A leucine on one helix of the target, a putative response regulator, lay where all three CDRs of the starting nanobody met. Around it ran a hydrophobic patch, bordered by acidic residues on one side and basic ones on the other. All structures and outcomes here were computed, and none was tested by experiment.

Target sequence: MRRDTIGIVEDEPEVADLYKTVFTACGMSISFVAADGLEAIESFKASDPKPFIIIMDHRMPVMMGVDAMKEMLKLNSGTKYVIVSADSSIRDEAIGAGASMFLEKPIQLKQLRSCVDTLLRQ

Starting nanobody: QVQLVESGGGLVQTGDSLRLSCAASGRTSDILIMGWFRQAPGKERELVAAIFVEFGRTYYADFAKGRFTISRDNAKNMLYLRMSSLKPEDTAVYYCAAKNHFGRPSNPGNYAYWGQGTQVTVSS

Predicted starting complex, target first:
Amino acid sequence: MRRDTIGIVEDEPEVADLYKTVFTACGMSISFVAADGLEAIESFKASDPKPFIIIMDHRMPVMMGVDAMKEMLKLNSGTKYVIVSADSSIRDEAIGAGASMFLEKPIQLKQLRSCVDTLLRQ
Amino acid sequence: QVQLVESGGGLVQTGDSLRLSCAASGRTSDILIMGWFRQAPGKERELVAAIFVEFGRTYYADFAKGRFTISRDNAKNMLYLRMSSLKPEDTAVYYCAAKNHFGRPSNPGNYAYWGQGTQVTVSS
Repeated sequence: MRRDTIGIVEDEPEVADLYKTVFTACGMSISFVAADGLEAIESFKASDPKPFIIIMDHRMPVMMGVDAMKEMLKLNSGTKYVIVSADSSIRDEAIGAGASMFLEKPIQLKQLRSCVDTLLRQ
Repeated sequence: QVQLVESGGGLVQTGDSLRLSCAASGRTSDILIMGWFRQAPGKERELVAAIFVEFGRTYYADFAKGRFTISRDNAKNMLYLRMSSLKPEDTAVYYCAAKNHFGRPSNPGNYAYWGQGTQVTVSS
């Protein structure tokens, strides 16, 4: 598994572009960008190698992020998941379901960098 | 705390150019995005342009593309908006804004810091 690959799941194109800009500047390769949970699962199935990290908004149209994560974990257990939400009450659910980290919105650049650094060191 | 002070507004004629400036001071190291918004009488505040400060990526409203240029001087903590080919419909109060957190560059509700605004009036 390549450790420099990341998938982005975000339904707002402007926000996805901000993430892509940061991760590319950090030297990550973008495996895919998906706008909802079903697109994420389809992109994950099609990806080879699987992304090392997926950053995923929880609240999205079609399918919530934790549910999409559960489906992708059934397909491959090696990917690290970062769940992003304004609703901090779902943190324990996300971690218990297999998320590596949880980030509470609104997110600062330094939090995002620290998150990636932590996962890369594991 | 961040303080933003705009300057450079005024009365100009259709077709003129104008450069707005915004001086940022205070705790500026955490600023993620800076932007220019405008508000004409009776209208809602709308994005003109925004810049992802550290990386230089820019975002423009459709009406601004090809006519307006946002830029930043990081050493001076200055934000600029060069406006060219001005039209009467560009008449508005122009605001400098900044935010520390991810979110849509075009959403004024995501910006925590605002200047007092500078008037631009474009005559026929």

That leucine was target L18. Numbering runs sequentially along each chain and follows no antibody scheme. Each design was made from, and compared with, the best one so far, called the working design.

## Design 1: I33V

The CDR1 substitution I33V gave much lower predicted affinity. Binder I33 had rested against target L18, and with valine, one carbon shorter, the nanobody could not be placed reliably. The extra reach probably mattered in this setting.

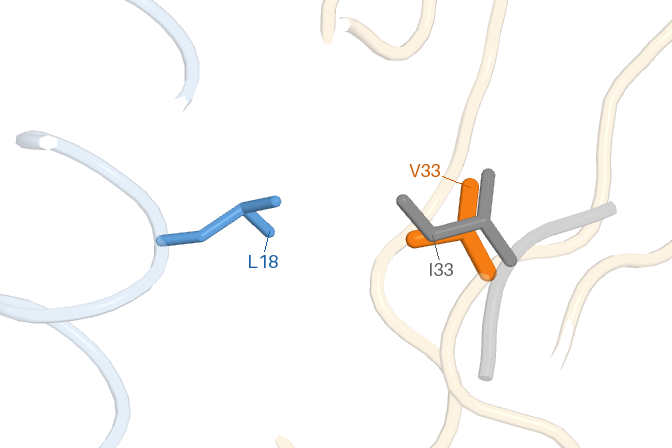
I33V beside target L18, with the old side chain gray, the new one orange and target residues blue. The close-ups each come from a single predicted structure, whose polar contacts are dashed; the text counts only contacts that most of the models share.

## Design 2: H101L

H101L, in CDR3, was predicted to be strongly deleterious. The histidine had lain along the target loop of P106, I107 and Q108, whereas leucine yielded no dependable binding mode. This loop may suit a flat, polar ring better than a branched hydrocarbon.

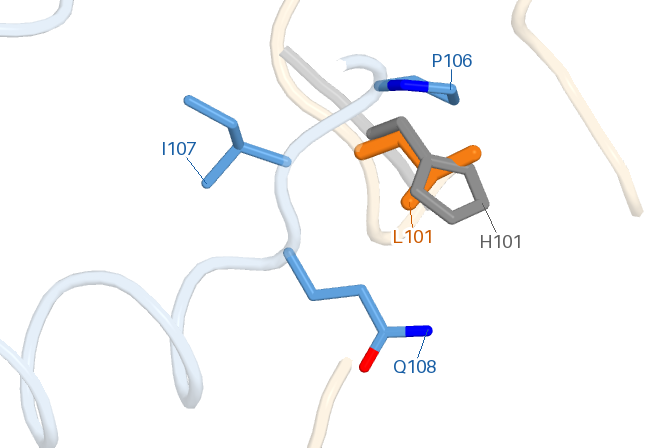
H101L with target P106, I107 and Q108.

## Design 3: E54S

With E54S in CDR2, the design underperformed badly in silico. The glutamate had formed a salt bridge with target R113, which a short, neutral serine cannot reproduce. Losing that pairing may explain why the modelled complex became uncertain.

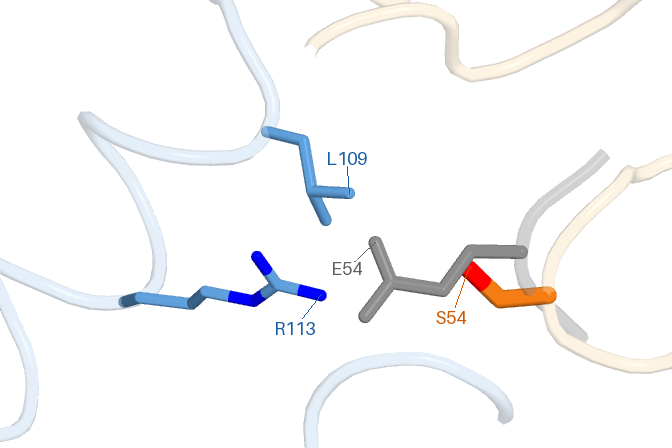
E54S near target L109 and R113.

## Design 4: F55R

F55R, also in CDR2, made the modelled interface deteriorate sharply. The ring had covered target T21, V22, A25 and L109, and no convincing pose emerged with arginine. A charge probably fitted poorly on this largely nonpolar surface.

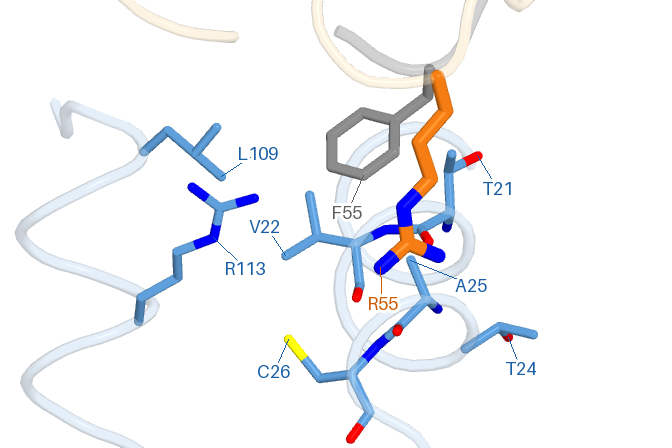
F55R laid onto the earlier design's pose, with target residues including T21, V22, A25 and L109.

## Design 5: N100E

N100E, in CDR3, gave much higher predicted affinity and entered the working design. Both residues only grazed target I107 and Q108, so direct contact did not explain the gain. Farther along the loop, binder R104 gained packing against target E14, and binder S106 added a backbone hydrogen bond to it, suggesting a better seated CDR3.

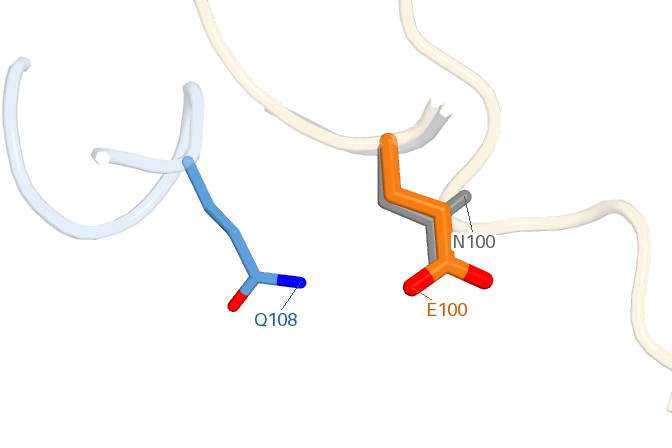
N100E beside target Q108.

## Design 6: F102V and S106K

Together, the CDR3 substitutions F102V and S106K were predicted to be highly deleterious. Binder F102 had nestled among target L18, Y19, V22, I107, Q108, L109 and L112, while binder S106 had hydrogen-bonded to target E14. The variant had no reliable pose, and either substitution could have been responsible.

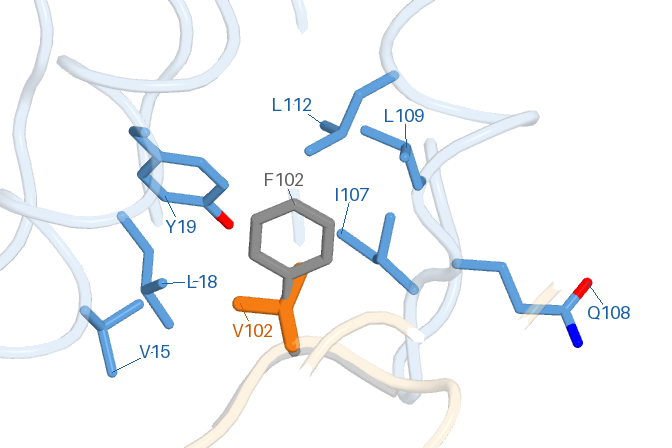
F102V among target residues including L18, Y19, I107 and L112.

## Design 7: I33V

I33V, now in the presence of binder E100, underperformed the working design by a wide margin in silico. Valine scarcely reached target L18, where isoleucine had packed. Binder F55 also lost target L109, and binder S106 lost its backbone hydrogen bond to target E14, as though a small gap had loosened the wider interface.

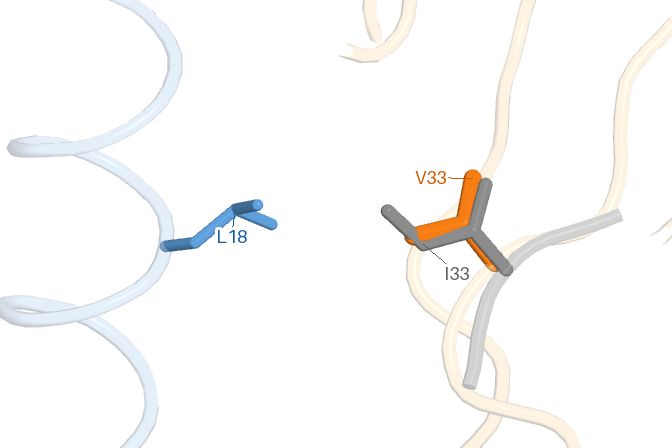
I33V next to target L18.

## Design 8: R104V

Predicted affinity was lower with R104V in CDR3. Arginine had lain against target E12 and E14, but valine reached only E12. Binder F55, Y59 and P105 lost packing against target L109, D17 and L18, respectively. A new salt bridge from binder D30 to target K110 apparently did not compensate.

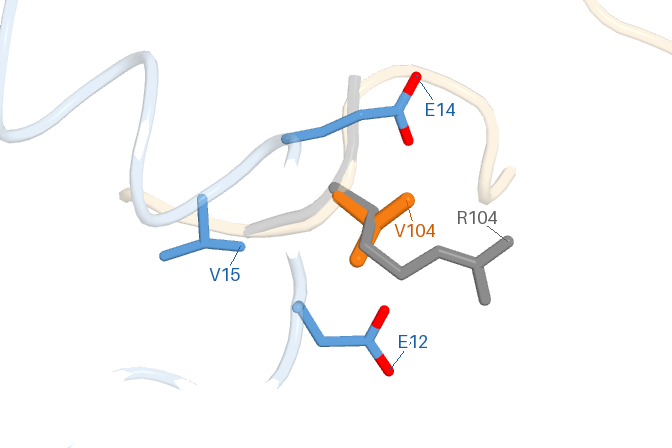
R104V with target E12, E14 and V15.

## Design 9: D30S and L32Y

The modelled interface deteriorated greatly when D30S and L32Y were combined in CDR1. Binder D30 had only brushed target Q108 and K110, while binder L32 had packed against target L109. No trustworthy pose remained. Tyrosine may have been too bulky, but its effect could not be separated from the loss of charge.

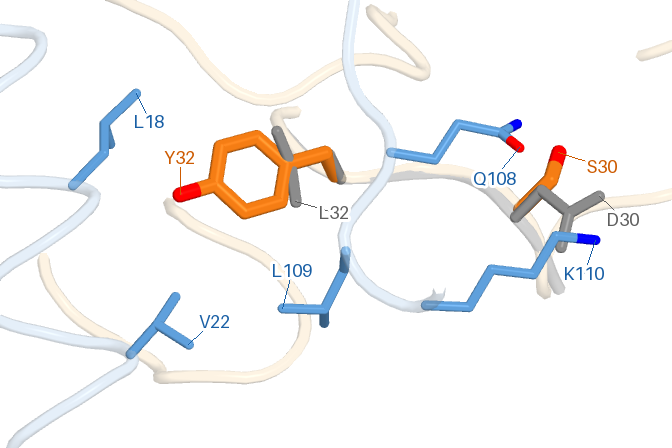
D30S and L32Y laid onto the earlier design's pose, near target Q108, L109 and K110.

## Design 10: R104K

R104K was predicted to be deleterious. Lysine formed a salt bridge with target E12 but lacked arginine's packing against E12 and E14, and binder S106 lost its backbone hydrogen bond to target E14. Since valine had also fallen short, arginine's length and broad, flat end seemed to matter beyond charge alone.

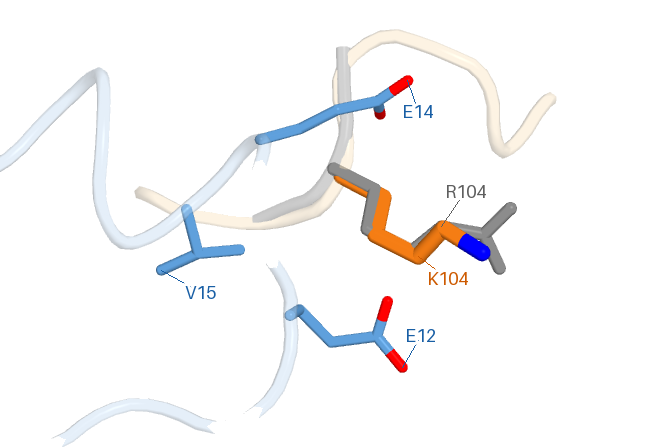
R104K with target E12, E14 and V15.

## Design 11: I33V and K99M

Pairing I33V with K99M in CDR3 improved the modelled interface, and both were carried forward. Valine again gave up close packing against target L18, but methionine lightly touched that leucine, whereas lysine had made no lasting target contact. Only K99M distinguished this design from design 7, so it accounted for the recovery, perhaps by replacing a charge with a nonpolar chain beside the patch.

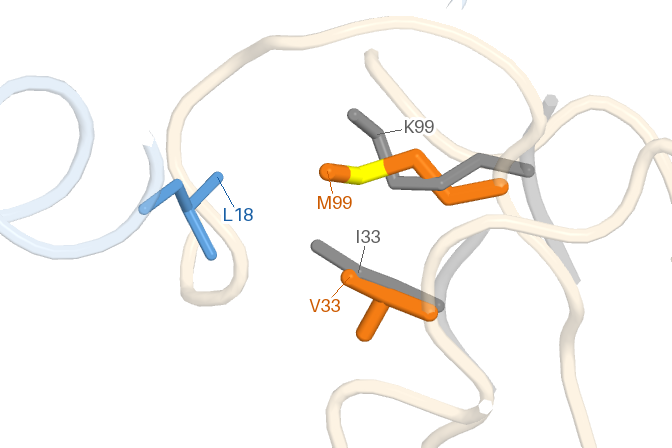
I33V and K99M around target L18.

## Design 12: F52L

The CDR2 substitution F52L was predicted to be beneficial and joined the working design. Leucine kept the ring's contacts with target L18 and T21 but not V22, and binder R57 stopped packing against target D17. These losses did not explain the gain, though a smaller side chain may have fitted more easily against the helix.

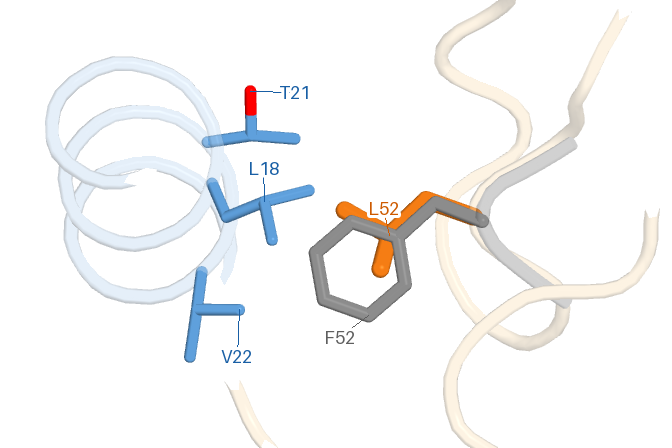
F52L with target L18, T21 and V22.

## Design 13: V33I

The reversion V33I was predicted to be neutral, so the working design kept valine. Isoleucine restored packing against target L18, which valine only skimmed. With binder M99 and L52 also touching that leucine, the extra carbon seemed no longer necessary.

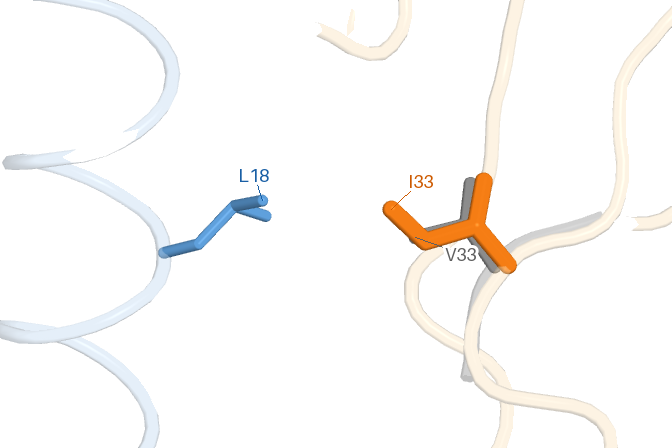
V33I beside target L18.

## Design 14: F55I

F55I underperformed in silico. Isoleucine retained contact with target V22 and A25 and picked up T21, but lost L109. The longer phenylalanine was probably better able to span the two target helices.

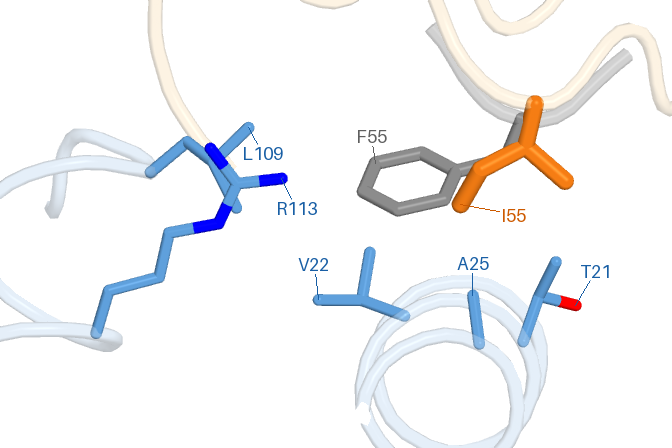
F55I with target T21, V22, A25, L109 and R113.

## Design 15: F55D

With F55D, predicted affinity was far lower. Aspartate touched and hydrogen-bonded to target T21 but abandoned V22, A25 and L109. Binder R57 lost target T21, and binder Y59 lost its hydrogen bond to target D17 and its packing against L18. Binder E54 gained contact with target A25, and binder E100 a backbone hydrogen bond with target L109, but these apparently could not replace the hydrophobic cover.

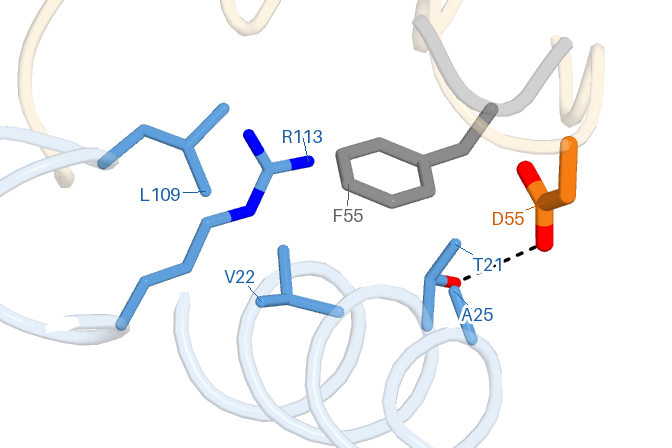
F55D with target T21, V22, A25, L109 and R113.

## Design 16: F102Y

F102Y was predicted to be severely deleterious. Tyrosine kept the same target neighbours and the backbone hydrogen bond with target I107, and binder D30 gained a salt bridge to target K110. The contacts therefore left the result unexplained, although burying a hydroxyl in a nonpolar pocket could have been costly.

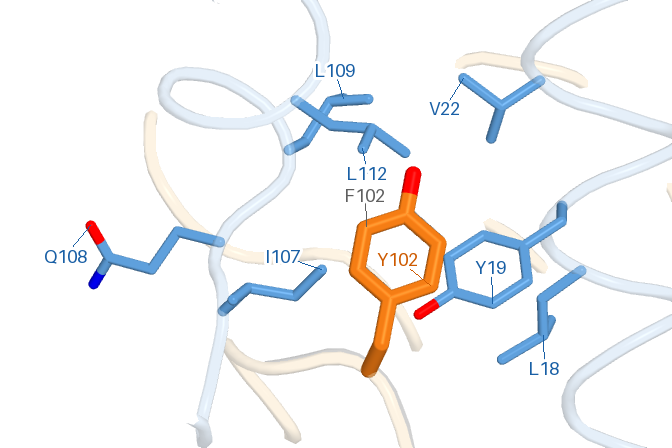
F102Y among target L18, Y19, V22, I107, Q108, L109 and L112.

## The final design

Design 12 was the best overall. It carried I33V, F52L, K99M and N100E, had a confidently modelled interface and far outperformed the starting nanobody in silico.

Final sequence: QVQLVESGGGLVQTGDSLRLSCAASGRTSDILVMGWFRQAPGKERELVAAILVEFGRTYYADFAKGRFTISRDNAKNMLYLRMSSLKPEDTAVYYCAAMEHFGRPSNPGNYAYWGQGTQVTVSS

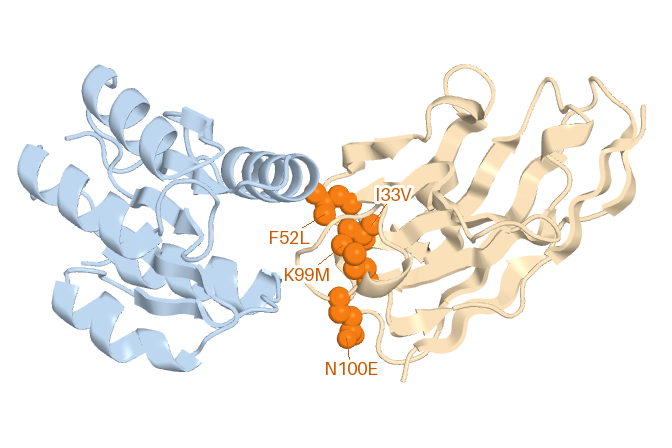
The whole final complex, with the target pale blue, the binder pale orange and side chains that differ from the start as orange spheres.

## What the predictions favored

The predictions favored phenylalanine at binder position 102, in the pocket around target L18, Y19 and L112, and at binder position 55, spanning target V22, A25 and L109. Near target L18 they favored nonpolar side chains chosen as a set: leucine at binder position 52, methionine at 99, and valine or isoleucine at 33.

At the edges, they favored binder E54 opposite target R113, binder H101 along the target loop and binder R104 against target E12 and E14. Glutamate was preferred to asparagine at binder position 100 despite little direct contact. Binder R57 and Y59 bonded to target D17, binder S106 bonded to target E14, and binder L32 rested on target L109, though none was varied alone.

The substitutions to avoid, on these predictions, were a charged or smaller residue at binder position 55, tyrosine at 102, serine at 54, leucine at 101, lysine or valine at 104, and valine at 33 while lysine remained at 99.